# Side-chain replacements in a minibinder against a DUF7662 protein

The target is a DUF7662 domain-containing protein from a Chloroflexota bacterium.

Target sequence: MPKYEPLREFLSGLPKGQKQVTLGFRRLEELLGDPLPPSALEYEQWWRGGRVKRGRIDANWQDQVQQRAWEEAGWTIDELDLLLKAVTFRRK

Starting binder sequence: MTDRELAERIVRLAERFVEDNGYIDFDPDEVRSYLASRPSFDAQEFVAALAAASRSGRDRERNEELVAFLRSQVAQ

A model of the two together, with the target as the first chain:
């Protein structure tokens, strides 16, 4: 099973009237059955997409498998708080 | 970031949680640990209220009351 399929299923199963959902990272890791990767905790671009070039790091997080999981469920990132470790998804 | 600014950020997140879900599911223990390292803010009652809101389940009205209390603590 793809690592982020549980998240896609969770979002797809939310009631149609629910336009936003907010998940703490600990809850999200419980849902996935695995820890989030270090990049998810460090880079907003892991969630929203984009390129990071910082010192030796040159990475492009466009069209990643995790991003496809919520995009295919019909959801996008609304708010992200890497300090408080929470993410809000908004229905497209 | 000041303790007041952090508390405001926490309350806004808690308000979002309740508005979106009717309940809170982020980790108040991380908040407690972070605030304990900042001696200029006595957060004990604030963190206790946050933890109570996280444990109250899916009672939206109860959670709205707890978050309103949190807001009042920051607005002072």
């Amino acid at each position: 099973m793809p690592k982020y399929e549980p998240l896609r299923e969770f979002l797809s199963g939310l009631p149609k009237g629910q336009k936003q959902v907010t998940l703490g990272f600990r809850r999200l890791e419980e849902l996935l059955g695995d820890p989030l990767p270090p990049s998810a905790l460090e880079y907003e671009q892991w969630w929203r997409g984009g390129r990071v070039k910082r010192g030796r790091i040159d990475a492009n997080w466009q069209d990643q498998v995790q991003q496809r999981a919520w995009e295919e469920a019909g959801w996008t990132i609304d708010e992200l708080d890497l300090l408080l470790k929470a993410v809000t998804f908004r229905r497209k | 970031m000041t303790d007041r600014e952090l508390a405001e950020r926490i309350v806004r997140l808690a308000e979002r949680f309740v508005e979106d879900n009717g309940y809170i599911d982020f980790d108040p223990d991380e908040v407690r640990s972070y605030l304990a390292s900042r001696p200029s803010f006595d957060a004990q009652e604030f963190v206790a209220a946050l933890a109570a809101a996280s444990r109250s389940g899916r009672d939206r009205e109860r959670n709205e009351e707890l978050v309103a209390f949190l807001r009042s603590q920051v607005a002072q």

All structures and outcomes here are computed predictions, untested by experiment.

## Step 1: isoleucine 10 to valine, phenylalanine 17 to methionine, glutamate 19 to arginine, tyrosine 23 to glutamate

In the binder's first helix, Ile10 rests on target Leu84, and Phe17 on target Thr22, Leu23 and Ala86. Neighboring Glu19 and loop residue Tyr23 make no lasting contact. When these replacements are modeled, the complex is stabilized, and the variant becomes the baseline.

Val10 retains target Leu84, while Met17 retains only Thr22. Arg19 hydrogen-bonds to target Gln20, and Glu23 forms a salt bridge with target Arg27. This charge pairing plausibly helps, although no replacement is tested alone.

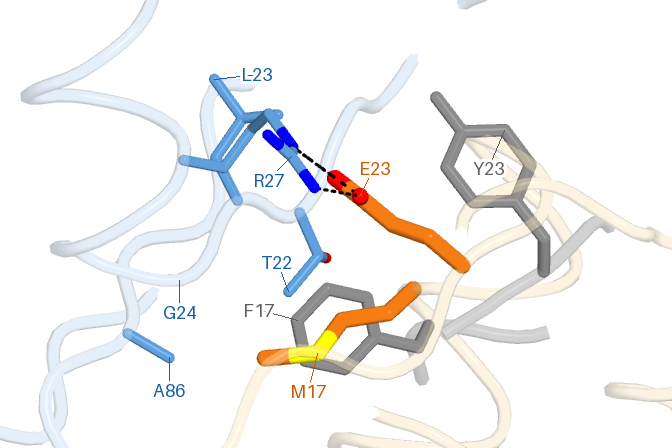
Phenylalanine 17 to methionine and tyrosine 23 to glutamate near target Thr22 and Arg27, with old side chains gray, new ones orange and target residues blue. Only one of the repeated predictions is pictured each time, with dashes for its possible hydrogen bonds; only those that persist from model to model count as bonds in the text.

## Step 2: valine 10 to leucine, glutamate 23 to tyrosine, glutamate 61 to aspartate

Binder Val10 touches target Leu84, Glu23 pairs with target Arg27, and Glu61 in helix 4 has no steady partner. Predicted binding shows a large loss against the baseline.

Leu10 still meets target Leu84 and Asp61 stays free, but Tyr23 only grazes target Arg27. The missing salt bridge is a likely cost.

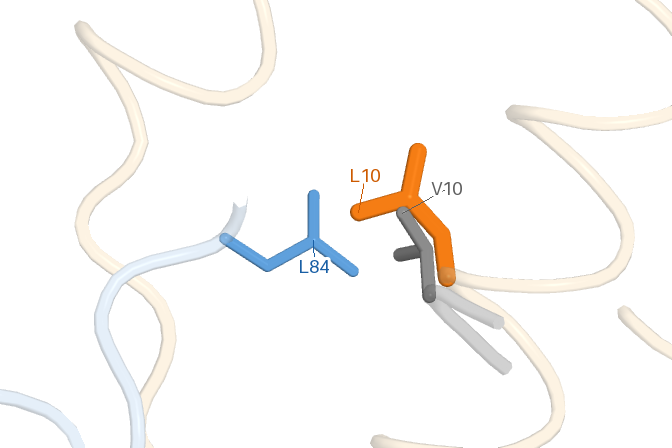
Valine 10 to leucine beside target Leu84.

## Step 3: leucine 6 to methionine, aspartate 20 to glutamine, aspartate 25 to asparagine

In helix 1, binder Leu6 contacts target Leu84, and Asp20 hydrogen-bonds to target Gln18 and Thr22. Loop residue Asp25 bonds to the backbone of target Arg27. The predicted effect on binding is unfavorable.

Met6 additionally reaches target Leu83, Gln20 bonds to target Gln20 and Thr22, and Asn25 to the backbone of target Thr22 and Gly24. However, binder Arg16 loses its salt bridge to target Glu79. Neutral amides may also suit this arginine-bearing region less well than carboxylates.

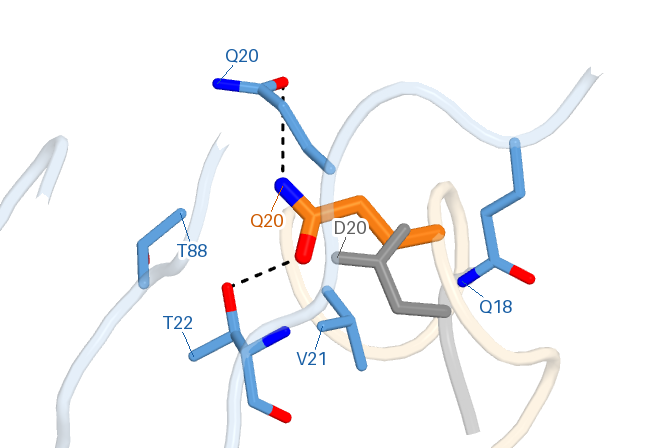
Aspartate 20 to glutamine near target Gln18, Gln20 and Thr22.

## Step 4: asparagine 21 to threonine, glutamate 64 to arginine, serine 72 to arginine

Binder Asn21, in helix 1, brushes target Phe10, Leu23 and Arg27. Glu64 and Ser72, in helix 4, have no stable target contact. This variant is predicted to bind more tightly and becomes the baseline.

Thr21 lightly touches target Thr22 and Leu23, neither arginine engages the target, and binder Asp20 loses some hydrogen bonding. The contacts do not explain the gain.

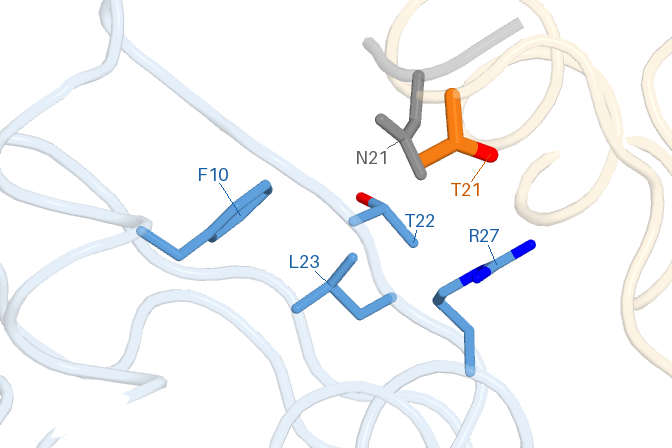
Asparagine 21 to threonine near target Phe10, Thr22, Leu23 and Arg27.

## Step 5: leucine 13 to phenylalanine, arginine 16 to glutamate, arginine 19 to alanine, aspartate 27 to asparagine

On helix 1, binder Leu13 lies against target Asp81, Leu84 and Ala86, Arg16 pairs with target Glu79, and Arg19 skims target Gln20 and Thr22. Loop residue Asp27 grazes target Arg26. In the model, the replacements destabilize the complex.

Phe13 extends to target Thr22 and Glu79, Glu16 hydrogen-bonds to target Thr22 and Thr88, and Ala19 and Asn27 disengage. Reversing the charge opposite target Glu79 may outweigh the added packing.

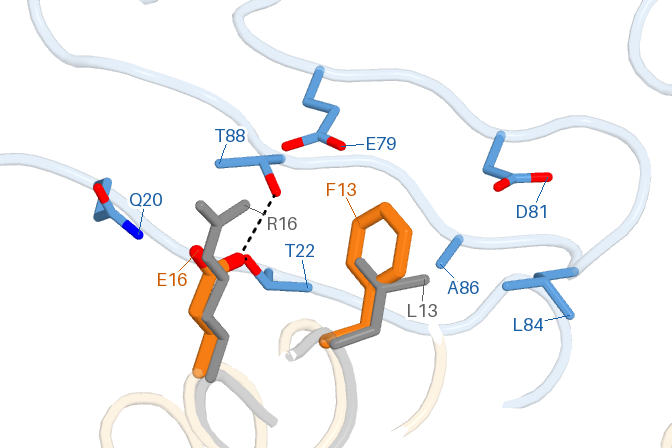
Leucine 13 to phenylalanine and arginine 16 to glutamate near target Thr22, Glu79 and Leu84.

## Step 6: valine 10 to leucine, threonine 21 to asparagine, glutamate 23 to aspartate, serine 37 to glutamate

Binder Val10 meets target Leu84, Thr21 brushes target Thr22 and Leu23, and Glu23 both lies against and pairs with target Arg27. Loop residue Ser37 is free. The result is a large loss in computed binding.

Leu10 keeps its contact, Asn21 bonds to the backbone of target Thr22, and Glu37 remains free. Asp23 preserves the salt bridge without the packing, so glutamate's length may matter. Leucine 10, shared with step 2, is another possible cause.

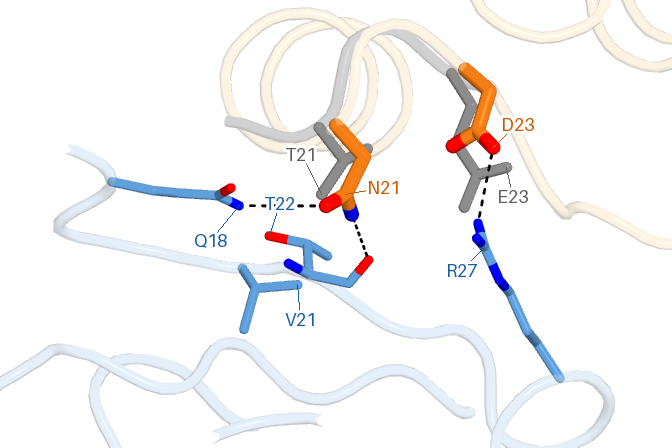
Threonine 21 to asparagine and glutamate 23 to aspartate near target Thr22 and Arg27, with the old binder superimposed on the new pose.

## Step 7: leucine 13 to valine, phenylalanine 26 to leucine, arginine 58 to glutamate, alanine 75 to glutamate

Binder Leu13 covers target Asp81, Leu84 and Ala86. In the loops, Phe26 makes a backbone hydrogen bond to target Arg26, and Arg58 sits near the like-charged target Arg27. Ala75 in helix 4 is uninvolved. The predicted effect is about neutral, and the baseline stays.

Val13 keeps only target Leu84, which Leu26 grazes, and neither glutamate finds a partner. Relief of charge repulsion may offset the lost contacts.

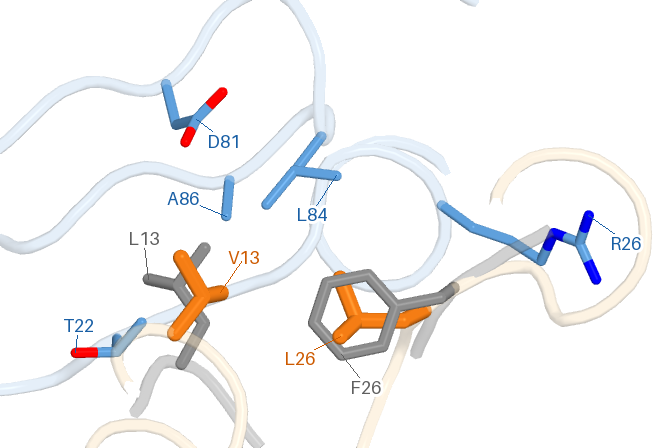
Leucine 13 to valine and phenylalanine 26 to leucine near target Arg26, Leu84 and Ala86.

## Step 8: arginine 12 to histidine, aspartate 25 to tryptophan, phenylalanine 26 to tyrosine

Binder Arg12, in helix 1, pairs with target Glu79. Asp25 now pairs with target Arg26 and bonds to the backbone of target Arg26 and Arg27, while Phe26 also bonds to that Arg26. The variant is expected to bind far less tightly than the baseline.

His12 keeps only a hydrogen bond to target Glu79, Trp25 leans on target Arg27 and Glu30, and Tyr26 skims target Leu84. An indole cannot accept hydrogen bonds as a carboxylate does, which probably contributes.

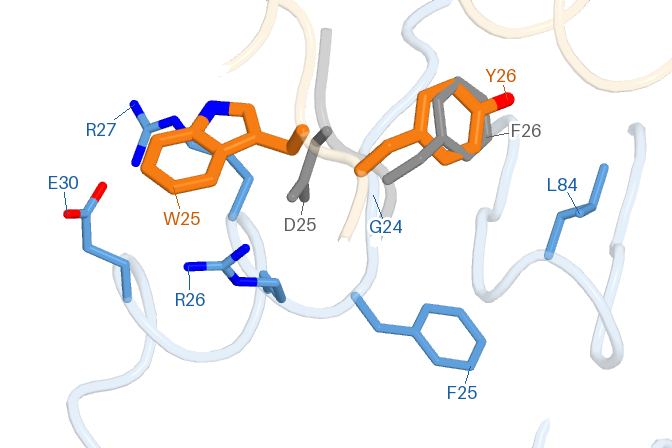
Aspartate 25 to tryptophan and phenylalanine 26 to tyrosine near target Arg26, Arg27 and Leu84.

## Step 9: leucine 13 to methionine, arginine 19 to threonine, glutamate 23 to glutamine, arginine 58 to asparagine

Binder Leu13 contacts target Asp81, Leu84 and Ala86, and Arg19 brushes target Gln20 and Thr22. Glu23 pairs with target Arg27, with Arg58 nearby. Modeling these replacements strongly destabilizes the complex.

Met13 trades target Leu84 for Thr22, and Thr19 and Asn58 make no steady contact. Gln23, similar to glutamate in size but uncharged, scarcely reaches target Arg27, suggesting that charge matters here.

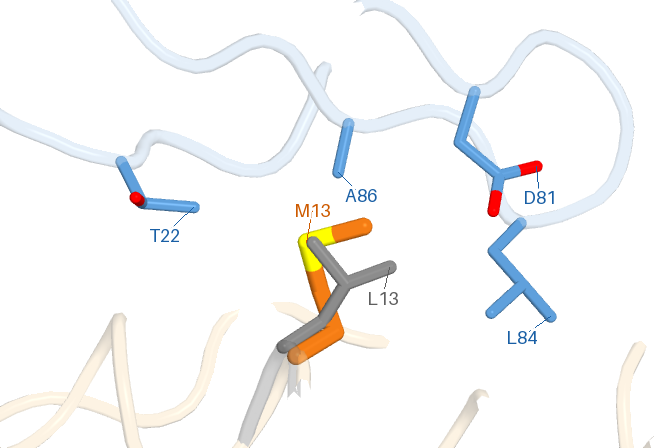
Leucine 13 to methionine near target Thr22, Asp81, Leu84 and Ala86.

## Step 10: alanine 36 to serine, alanine 68 to glutamate, alanine 75 to arginine

Binder Ala36 lies in a loop, and Ala68 and Ala75 in helix 4, all without lasting target contact. Predicted binding shows a gain, and the variant becomes the baseline.

The new residues do not engage the target either, and binder Phe26 loses its backbone bond to target Arg26. The interface offers no explanation, though polar side chains may suit the binder's own surface.

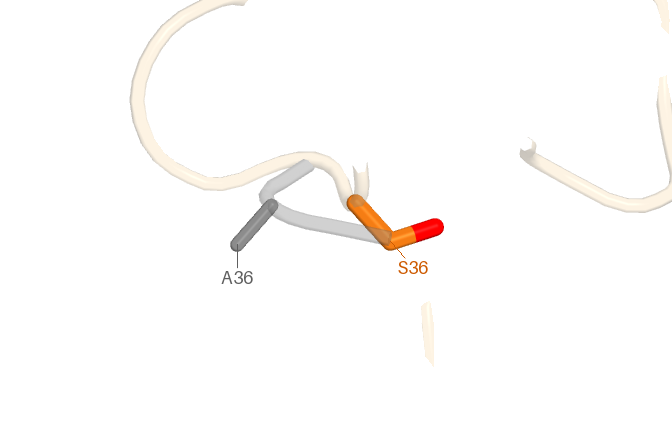
Alanine 36 to serine, with no target residue close enough to draw.

## Step 11: arginine 9 to tyrosine, leucine 13 to phenylalanine, arginine 58 to tyrosine

Binder Arg9, in helix 1, pairs with target Asp81, which Leu13 touches along with target Leu84 and Ala86. Arg58 lies near target Arg27. The computed effect on binding is highly unfavorable.

The variant cannot be placed reliably on the target, so its contacts are unknown. Removing a salt bridge while crowding the helix face with aromatic rings is a possible cause.

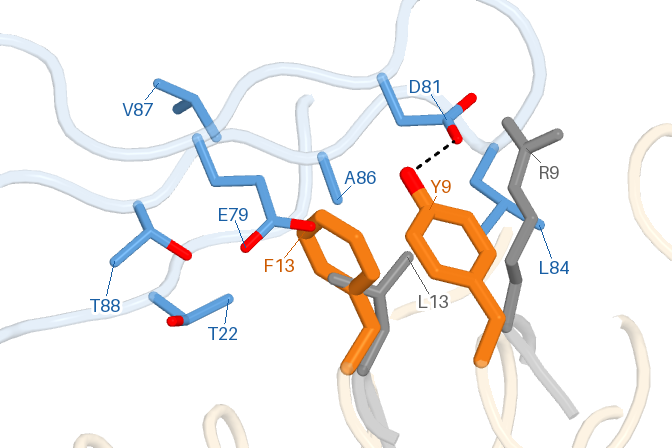
Leucine 13 to phenylalanine and arginine 9 to tyrosine, with target residues including Asp81, Leu84 and Ala86.

## Step 12: methionine 17 to glutamate, valine 31 to isoleucine, tyrosine 34 to lysine

Binder Met17 lightly touches target Thr22, Gly24 and Ala86. In helix 2, Val31 grazes target Leu84, while Tyr34 lies against target Leu83 and Leu84 and bonds to the Leu83 backbone. This variant is predicted to bind less tightly than the baseline.

Glu17 meets target Thr22, Ile31 still only grazes target Leu84, and Lys34 retains just the packing against target Leu83. Charged groups probably fit these largely nonpolar surroundings poorly.

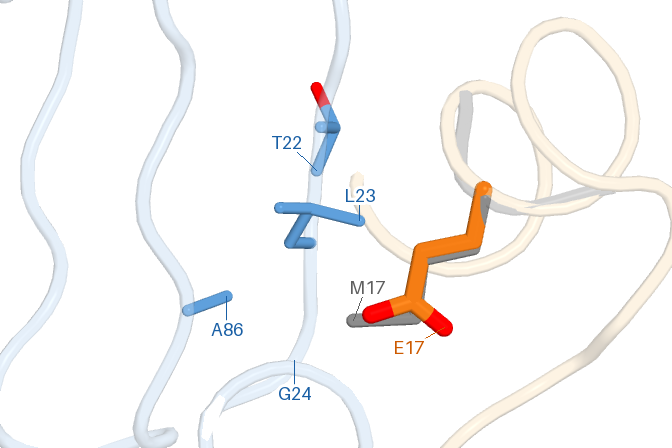
Methionine 17 to glutamate near target Thr22, Leu23, Gly24 and Ala86.

## Step 13: threonine 21 to asparagine, glutamate 23 to tyrosine, tyrosine 34 to glutamate, serine 37 to asparagine

Binder Thr21 skims target Thr22 and Leu23, Glu23 pairs with target Arg27, Tyr34 covers target Leu83 and Leu84, and Ser37 is free. When the changes are modeled, the complex is greatly destabilized.

Asn21 bonds to the backbone of target Thr22, but Tyr23 and Asn37 have no partner, and Glu34 touches only target Leu83. Weakening both the charge pairing and the leucine contact likely explains the drop.

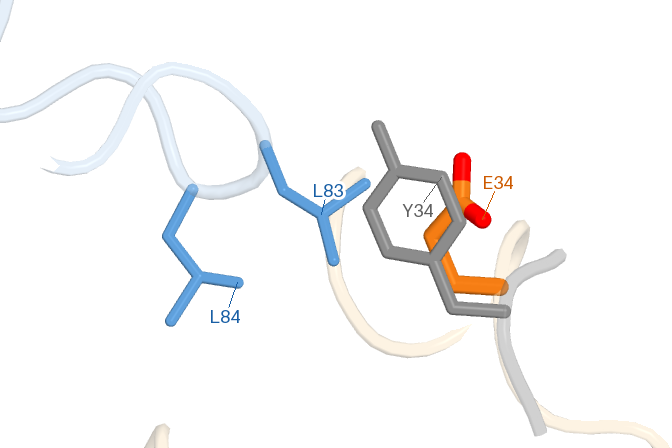
Tyrosine 34 to glutamate beside target Leu83 and Leu84.

## Step 14: arginine 12 to alanine, methionine 17 to phenylalanine, glutamate 30 to tyrosine

Binder Arg12 pairs with target Glu79, Met17 brushes target Thr22, Gly24 and Ala86, and Glu30 in helix 2 pairs with target Lys85. Computed binding falls far below the baseline.

Phe17 packs more broadly, and Tyr30 contacts target Leu83 and Lys85, bonding to the Leu83 backbone. Yet Ala12 touches nothing, and the salt bridges to target Glu79 and Lys85 disappear, including that from binder Arg16. Extra packing apparently cannot replace them.

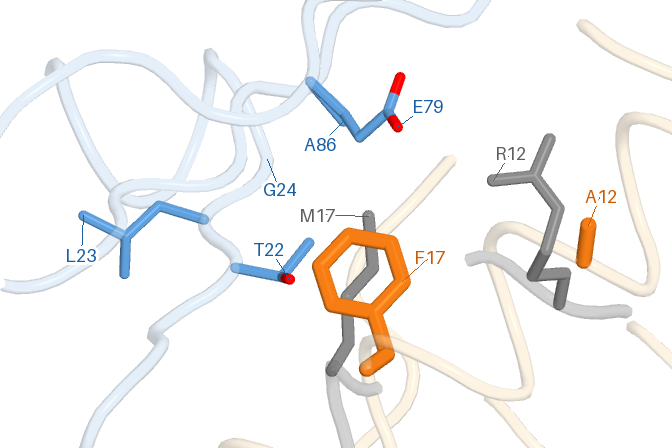
Methionine 17 to phenylalanine and arginine 12 to alanine near target Thr22, Glu79 and Ala86.

## Step 15: methionine 17 to leucine, aspartate 20 to threonine, aspartate 25 to tryptophan

Binder Met17 grazes target Thr22, Gly24 and Ala86, and Asp20 touches target Val21 and bonds to the Thr22 backbone. Asp25 holds target Arg26 and Arg27. The predicted effect is strongly unfavorable.

Leu17 meets target Thr22 and Leu23, and Thr20 keeps aspartate's contacts while adding target Gln18 and Gln20. Trp25 abandons both arginines and only skims the target. As in step 8, losing aspartate's polar bonds is a likely cost.

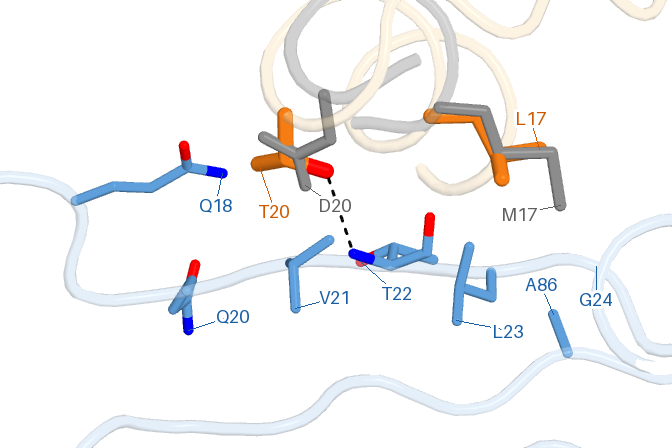
Aspartate 20 to threonine and methionine 17 to leucine near target Gln18, Val21, Thr22 and Leu23.

## Step 16: leucine 13 to valine, glutamate 23 to tyrosine, tyrosine 34 to glutamate

Binder Leu13 spans target Asp81, Leu84 and Ala86, Glu23 pairs with target Arg27, and Tyr34 covers target Leu83 and Leu84. The variant is expected to bind much less tightly than the baseline.

Val13 keeps only target Leu84, Tyr23 touches target Arg27 without a salt bridge, and Glu34 keeps only target Leu83. Valine 13 was tolerated within step 7, so the replacements shared with step 13 are the likelier causes.

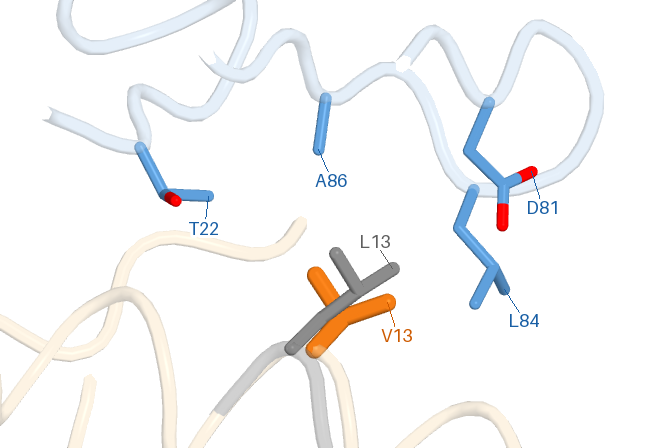
Leucine 13 to valine near target Thr22, Asp81, Leu84 and Ala86.

## The resulting design

The best design carries the replacements from steps 1, 4 and 10. It has a confidently modeled interface and is predicted to bind far better than the starting binder.

Final binder sequence: MTDRELAERVVRLAERMVRDTGEIDFDPDEVRSYLSSRPSFDAQEFVAALAAASRSGRDRERNRELVEFLRRQVRQ

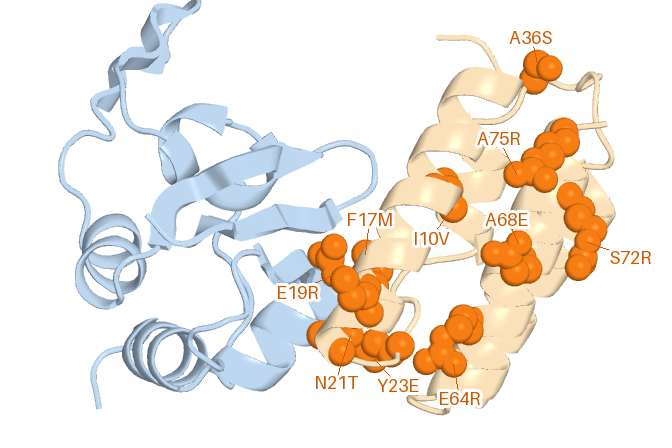
The whole final complex, with the target pale blue, the binder pale orange and side chains that differ from the start as orange spheres.

## What the target wants from a binder

The predictions favor a nonpolar patch flanked by matched charges, although replacements were always made in groups and individual roles remain inferences. Binder Leu6, Val10, Leu13 and Tyr34 gather around target Leu84, with tyrosine also bonding to the backbone of target Leu83. Moderately sized aliphatic side chains appear to suit helix 1 here, and binder Asp20 secures the target strand at Val21 and Thr22.

Positive residues are favored at binder positions 9, 12 and 16, facing target Asp81 and Glu79. Carboxylates are favored at binder Glu23, Asp25 and Glu30, facing target Arg27, Arg26 and Lys85 respectively.

The predictions discourage neutralizing or shortening binder Glu23, and placing tryptophan at position 25, phenylalanine at 13 or a charge at 34. Added packing or hydrogen bonds generally do not make up for lost salt bridges.